Mutating a minibinder against a carrier domain-containing protein

The target is a carrier domain-containing protein, and the sequence used may be a single domain of it. Its site is a mostly helical surface where a hydrophobic patch lies beside acidic side chains.

Target sequence: MTAPLPDALDDLVLRHVAAALGIAPADVDPTGDLAGLGLGSVQVLALLGDLEDALGVDLDPEAVVDNPTPRALAEHLRSVVDVPGTAA

Starting minibinder, 89 residues: SPPFLTAPERKRALYRLLAAFPQFQKKRRRNGGRVSEEELRELKEELRRYARMAGEAIDWEDLERLAESAPEPLREVLEEVIREVRGEQ

Folding the sequences together gives this model.
Amino acid sequence: MTAPLPDALDDLVLRHVAAALGIAPADVDPTGDLAGLGLGSVQVLALLGDLEDALGVDLDPEAVVDNPTPRALAEHLRSVVDVPGTAA
Amino acid sequence: SPPFLTAPERKRALYRLLAAFPQFQKKRRRNGGRVSEEELRELKEELRRYARMAGEAIDWEDLERLAESAPEPLREVLEEVIREVRGEQ
Repeated sequence: MTAPLPDALDDLVLRHVAAALGIAPADVDPTGDLAGLGLGSVQVLALLGDLEDALGVDLDPEAVVDNPTPRALAEHLRSVVDVPGTAA
Repeated sequence: SPPFLTAPERKRALYRLLAAFPQFQKKRRRNGGRVSEEELRELKEELRRYARMAGEAIDWEDLERLAESAPEPLREVLEEVIREVRGEQ
């Protein structure tokens, strides 16, 4: 199930990263490492918690090591969650 | 042949250390705010282990600020772990 998922989860991650950095989502490089964008590790964990709350899931905190960019994290979220309303 | 852990392994340990806060808070919410002494002891041991593994990956000032904002009894546990592990460096 990919139709709305890629854009919706990418946008969700970008909004949360942007909020943590205090910048507009359009200014977030989706391929830049979160640490390289200026997020400290506490901020990254807070971001994961916010994503968990938004999606209603539990996320492996180590996932950011293997998925260190907004784009990679969004792809990981797709593998972890089903977007509500996509099941038929 | 150098340090026991690679940089990615230290980073994994750091995220496990930091994740202990939200996981502990979720457990408290599920238990109506109660956490047993045994659970606190287990948390402290877990935090100690991951802090030692994370080593140089830790930003101690950030971790101290996180501890200061944490509710009791978590704040005391975190402060004890920080003192113990940082003092070993």

All structures and outcomes here are computed predictions, untested by experiment. At the start, the binder's first helix lies across target Ser41, Val42, Val44, Leu45, Pro61, Val64 and Val65, and its basic side chains pair with nearby acids, including target Glu62 and Asp66. Each step mutates the reference, meaning the best binder so far, and is judged against it. Mutations carry forward only when a variant becomes the reference.

Step 1 is Leu18→Ser, at a first-helix leucine resting against target Ser41, Val42 and Leu45. The mutant's predicted binding is greatly diminished. No reliable bound arrangement emerges, probably because a small polar serine cannot cover the greasy surface that leucine buries.

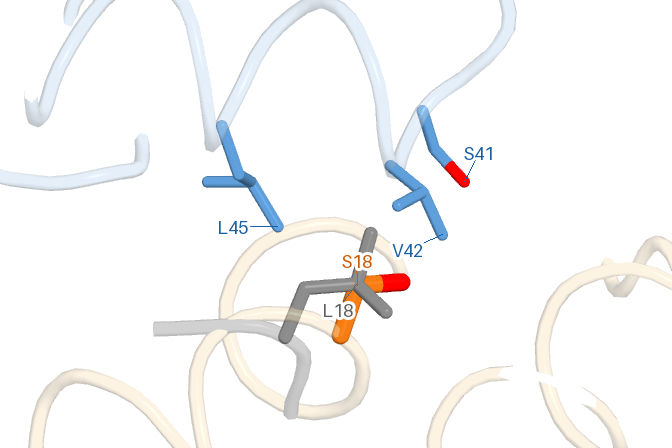
Leu18→Ser, with the old side chain gray, the new one orange, and target Ser41, Val42 and Leu45 blue. Here and below, any dashes link polar atoms that lie close in one sampled model; the discussion ignores those that don't recur across predictions.

Step 2 is Leu14→Gln/Tyr15→Val. In the first helix, Leu14 grazes target Ser41, while Tyr15 spreads over target Ser41, Val44, Leu45, Pro61, Val64 and Val65. The predicted binding outlook is neutral, and the reference stays. Gln14 makes no lasting contact, Val15 keeps target Pro61, Val64 and Val65, and binder Ala19 picks up target Leu45, which may offset the smaller footprint.

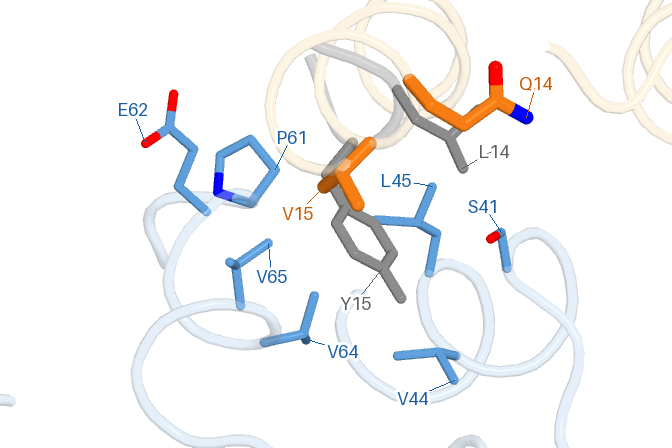
Leu14→Gln/Tyr15→Val beside target Ser41, Val44, Leu45, Pro61, Val64 and Val65.

Step 3 is Arg16→Asn/Lys26→Arg, also in the first helix. Arg16 forms salt bridges with target Asp60 and Glu62 and touches target Pro61; Lys26 pairs with target Glu52 and Asp58. The expected effect on affinity is detrimental. The binder's placement becomes uncertain. Losing the positive charge at position 16 is a plausible cause, but the mutations are not tested separately.

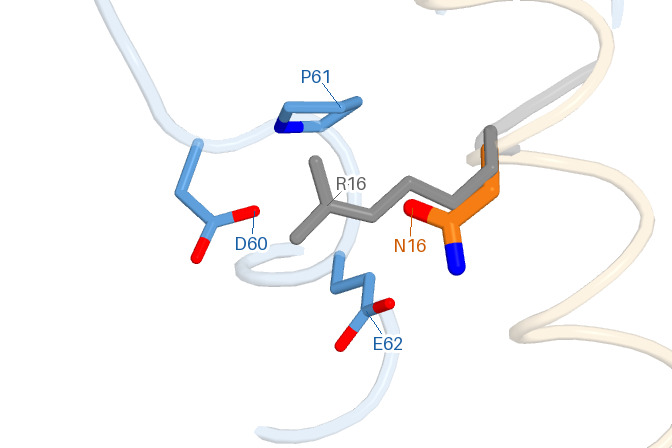
Arg16→Asn, overlaid on the reference pose, near target Asp60, Pro61 and Glu62.

Step 4 is Leu18→Met/Ala19→Leu. Leu18 covers target Ser41, Val42 and Leu45, and its neighbor Ala19 meets target Pro61. With this pair, modelled binding goes down sharply. There is no dependable complex to inspect; methionine may fit the patch less well, or leucine may be too bulky at position 19.

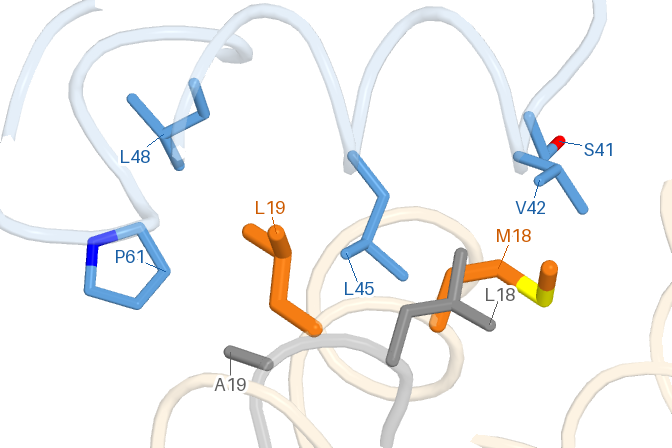
Leu18→Met/Ala19→Leu with target Ser41, Val42, Leu45, Leu48 and Pro61.

Step 5 is Leu14→Val/Ala19→Leu, changing the residues that brush target Ser41 and sit against target Pro61, respectively. There is reason to expect much weaker binding. Again the binder finds no clear seat. Ala19→Leu is shared with the previous step, which suggests crowding near target Pro61, though it is never tried alone.

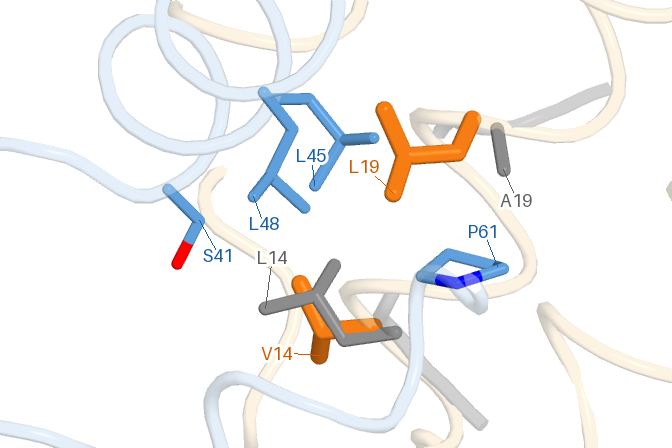
Leu14→Val/Ala19→Leu, overlaid on the reference pose, with target Ser41, Leu45, Leu48 and Pro61.

Step 6 is Lys11→Trp/Lys26→Asn. Lys11, in the first helix, leans on target Val65, and Lys26 bridges to target Glu52 and Asp58. With these in place, the binder is predicted to underperform the reference. Its contacts cannot be assigned with confidence. Removing positive charges beside an acidic surface could be responsible, as could tryptophan's bulk.

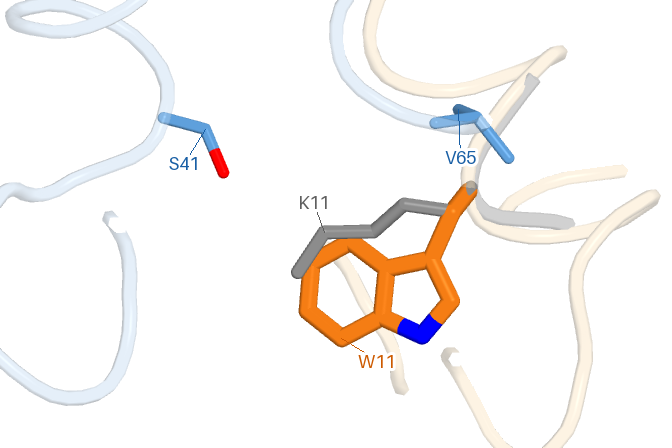
Lys11→Trp near target Ser41 and Val65.

Step 7 is Pro22→Arg, at a first-helix position with no stable target contact. The mutant's predicted binding is enhanced, and it becomes the reference. Arg22 lies against target Leu45, although binder Tyr15 lets go of target Pro61 and binder Lys26 of target Glu52. Arginine's long hydrocarbon stem probably helps cover the leucine, and removing proline may also steady the helix.

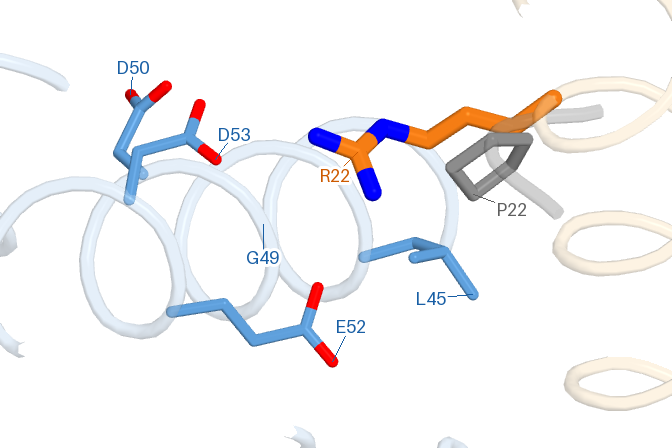
Pro22→Arg with target Leu45, Gly49, Asp50, Glu52 and Asp53.

Step 8 is Tyr15→Phe/Asp62→Glu. Tyr15 now contacts target Ser41, Val44, Val64 and Val65, and Asp62, in the binder's third helix, touches target Val42. The predicted binding outlook is positive, and both mutations enter the reference. Phe15 keeps the same partners. Binder Glu62 nestles against target Gly40, Ser41 and Val42, hydrogen bonding to the backbone of the latter two. Its extra methylene plausibly brings the carboxylate within reach of these backbone amides, though phenylalanine may contribute too.

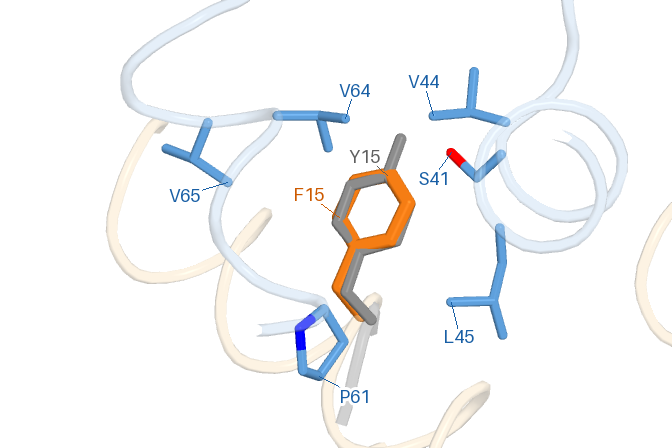
Tyr15→Phe among target Ser41, Val44, Leu45, Pro61, Val64 and Val65.

Step 9 is Lys11→Arg/Leu14→Met. In the reference, Lys11 rests on target Val65 and Leu14 on target Ser41. The computed effect on affinity is strongly detrimental. Neither new residue holds a contact, binder Arg12 loses its bridge to target Asp66, and binder Phe15 trades target Val64 for Leu45. Binder Gln23 and Lys26 gain target Pro61 and Glu52, respectively, so even these conservative changes seem to reseat the helix.

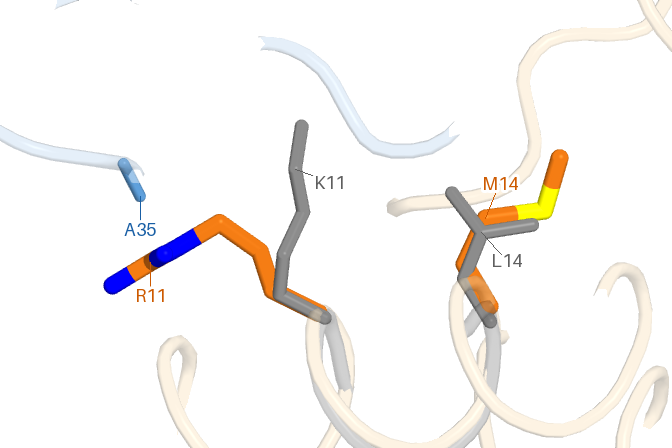
Lys11→Arg/Leu14→Met near target Ala35, with the reference binder overlaid on the new pose.

Step 10 is Phe15→Ile/Glu61→Asp. Phe15 sits among target Ser41, Val44, Val64 and Val65, while Glu61, in the third helix, has no regular partner on the target. Predicted binding goes down. Ile15 keeps target Val64 but otherwise moves to target Leu45, Pro61 and Glu62. It may fill the ring's place poorly, yet valine was tolerated here in step 2, so the surrounding sequence or Glu61→Asp may matter.

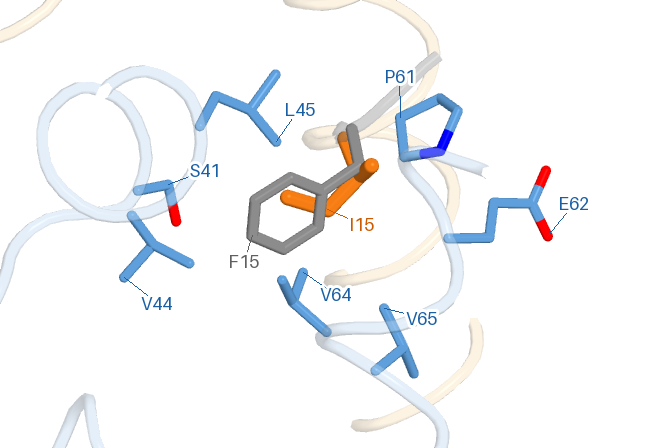
Phe15→Ile among target Ser41, Val44, Leu45, Pro61, Glu62, Val64 and Val65.

Step 11 is Glu46→Lys/Glu61→Asp, in the second and third helices, where neither residue consistently touches the target. There is reason to expect weaker binding. The replacements also stay off the target, but the binder shifts: its Lys11 and Arg12 leave target Val65, while its Gln23 and Lys26 reach target Pro61 and Glu52. Direct contacts do not explain the shift.

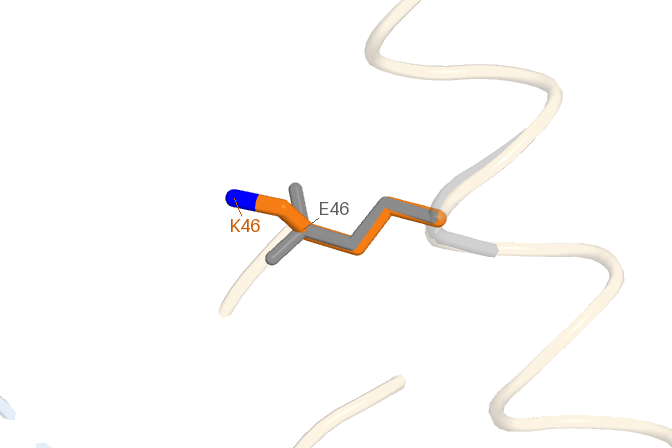
Glu46→Lys, with the reference binder overlaid on the new pose and no target residue close enough to draw.

Step 12 is Arg16→Gln/Glu62→Arg. Arg16 pairs with target Glu62, while the binder's own Glu62 holds the backbone of target Ser41 and Val42. With these in place, the binder is predicted to fall far short of the reference. No convincing complex forms. Glutamine cannot keep the salt bridge and arginine's side chain cannot accept hydrogen bonds from backbone amides, so both may hurt.

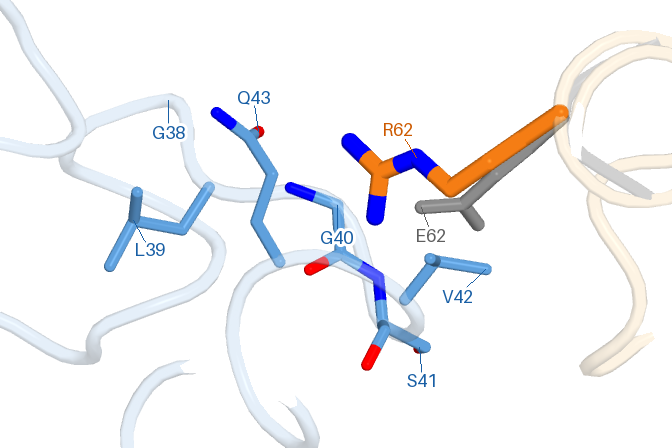
Glu62→Arg, overlaid on the reference pose, beside target Gly38 through Gln43.

Step 13 is Arg12→Tyr/Glu62→Arg. Arg12, in the first helix, lies on target Val65 and bridges to target Glu62 and Asp66; binder Glu62 bonds to the target backbone as before. The mutant's modelled binding is greatly diminished. Tyr12 retains target Val65 and hydrogen bonds to target Glu62, while Arg62 touches only target Val42. The missing salt bridges and backbone bonds likely account for the drop.

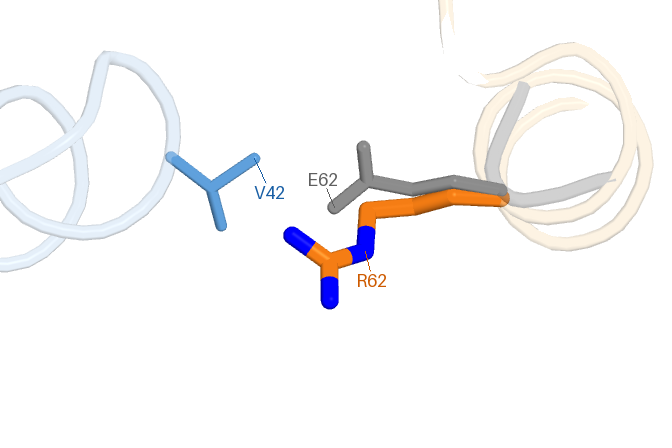
Glu62→Arg near target Val42, with the reference binder overlaid on the new pose.

Step 14 is Pro8→Thr/Ala19→Gly. Pro8, early in the first helix, skims target Val65, and Ala19 sits against target Pro61. The predicted binding outlook is positive, and this becomes the reference. Thr8 still only skims that valine, and Gly19 lightly meets target Leu45 and Pro61. Binder Lys26 regains target Glu52, while binder Phe15 loses target Val65. A smaller residue 19 may let the helix settle closer, consistent with the leucine variants, but the effect of replacing proline cannot be separated.

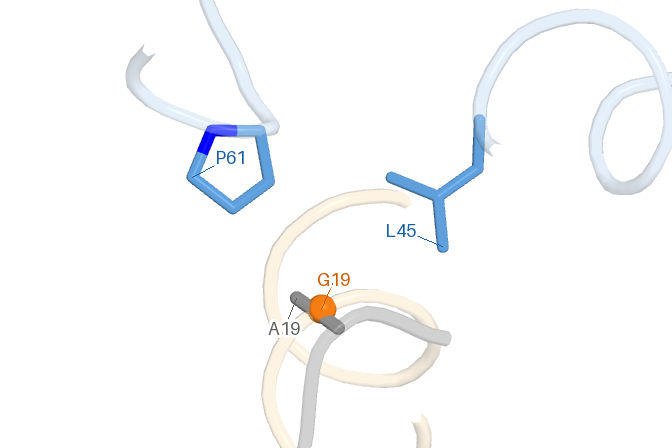
Ala19→Gly facing target Leu45 and Pro61.

Step 15 is Arg12→Met/Glu62→Arg, changing the partner of target Glu62 and Asp66 and the residue bonded to target Ser41 and Val42. The expected effect on affinity is strongly detrimental. The binder has no trustworthy position, probably because both polar anchors are gone. Every variant with Glu62→Arg fares far worse, although each also loses an interface arginine.

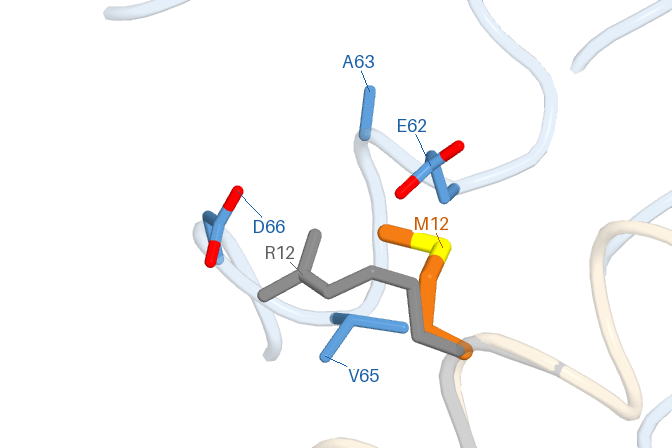
Arg12→Met, overlaid on the reference pose, with target Glu62, Ala63, Val65 and Asp66.

Step 16 is Gln23→Asp/Leu66→Phe. Gln23, in the first helix, has no persistent target contact, and Leu66, in the third, touches target Val42. Predicted binding goes up, and the pair joins the reference. Asp23 stays out of contact, while Phe66 spans target Val42 and Leu45. Binder Phe15 also gains target Pro61, and binder Leu18 gains target Leu45. The larger ring probably completes the hydrophobic cover, though an indirect role for Asp23 remains possible.

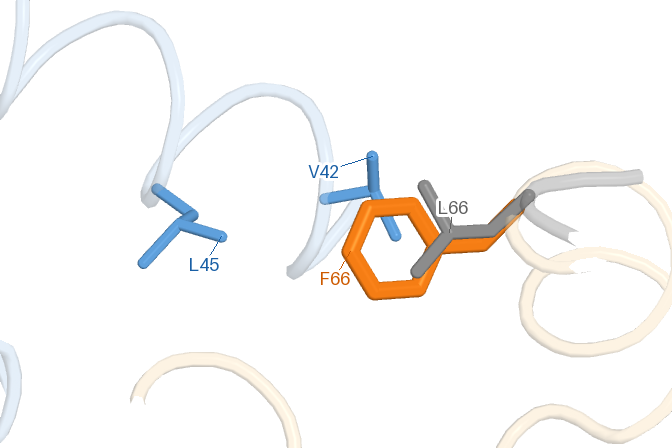
Leu66→Phe beside target Val42 and Leu45.

Step 17 is Ser69→Arg/Glu88→Pro, in the third and fourth helices, with neither residue steadily engaging the target. There is reason to expect weaker binding. The new residues do not engage it either, and binder Lys11 loses target Val65. Proline might disturb the end of its helix, but the contacts offer little explanation.

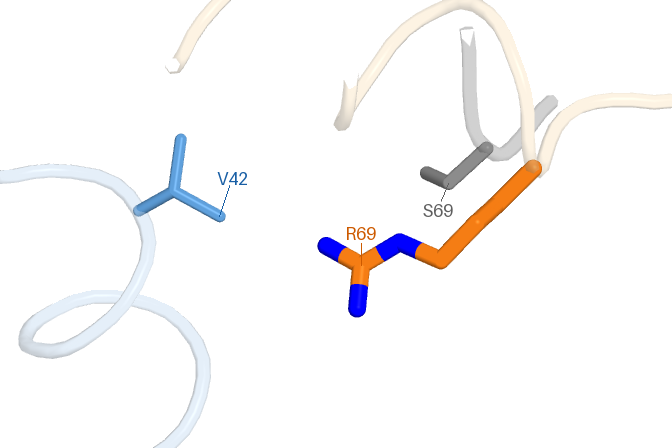
Ser69→Arg with target Val42.

The best design is the reference from step 16, carrying Pro8→Thr/Tyr15→Phe/Ala19→Gly/Pro22→Arg/Gln23→Asp/Asp62→Glu/Leu66→Phe. It is predicted to bind far better than the starting design, and its interface is modelled with confidence.

Final sequence: SPPFLTATERKRALFRLLGAFRDFQKKRRRNGGRVSEEELRELKEELRRYARMAGEAIDWEELERFAESAPEPLREVLEEVIREVRGEQ

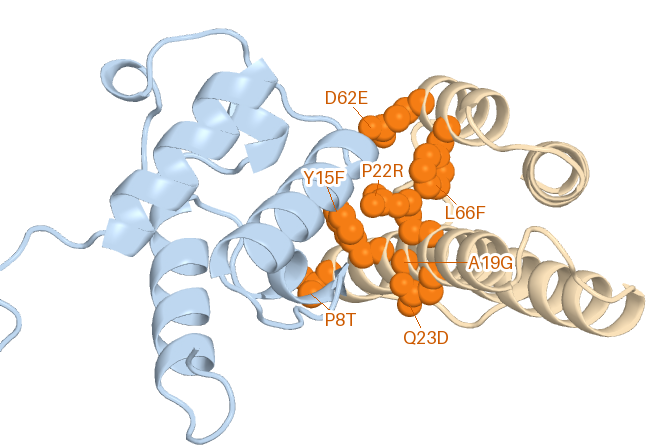
The whole final complex, with the target pale blue, the binder pale orange, and side chains that differ from the start as orange spheres.

For this target, the predictions favor a hydrophobic cover built from the binder's first and third helices. Binder Phe15 lies on target Ser41, Val44, Pro61 and Val64, and binder Leu18, Arg22 and Phe66 surround target Leu45, with Phe66 also covering target Val42. Position 15 appears to want a hydrophobic side chain, with phenylalanine the best supported. The predictions also favor leucine at 18, a very small residue at 19, arginine over proline at 22, and an aromatic ring at 66.

Around that cover, they favor polar anchors: binder Arg12 and Arg16 against target Glu62, Arg12 also reaching target Asp66, and a glutamate at binder position 62 for the backbone of target Ser41 and Val42. Binder Lys11, lying on target Val65, seems best kept.

They disfavor serine at binder position 18, bulk at 19, arginine at 62, and loss of the positive charges at 12 and 16. Conservative swaps and changes away from the interface can also lower predicted binding. Only Leu18→Ser and Pro22→Arg are tested alone, so the other preferences are inferences from paired mutations.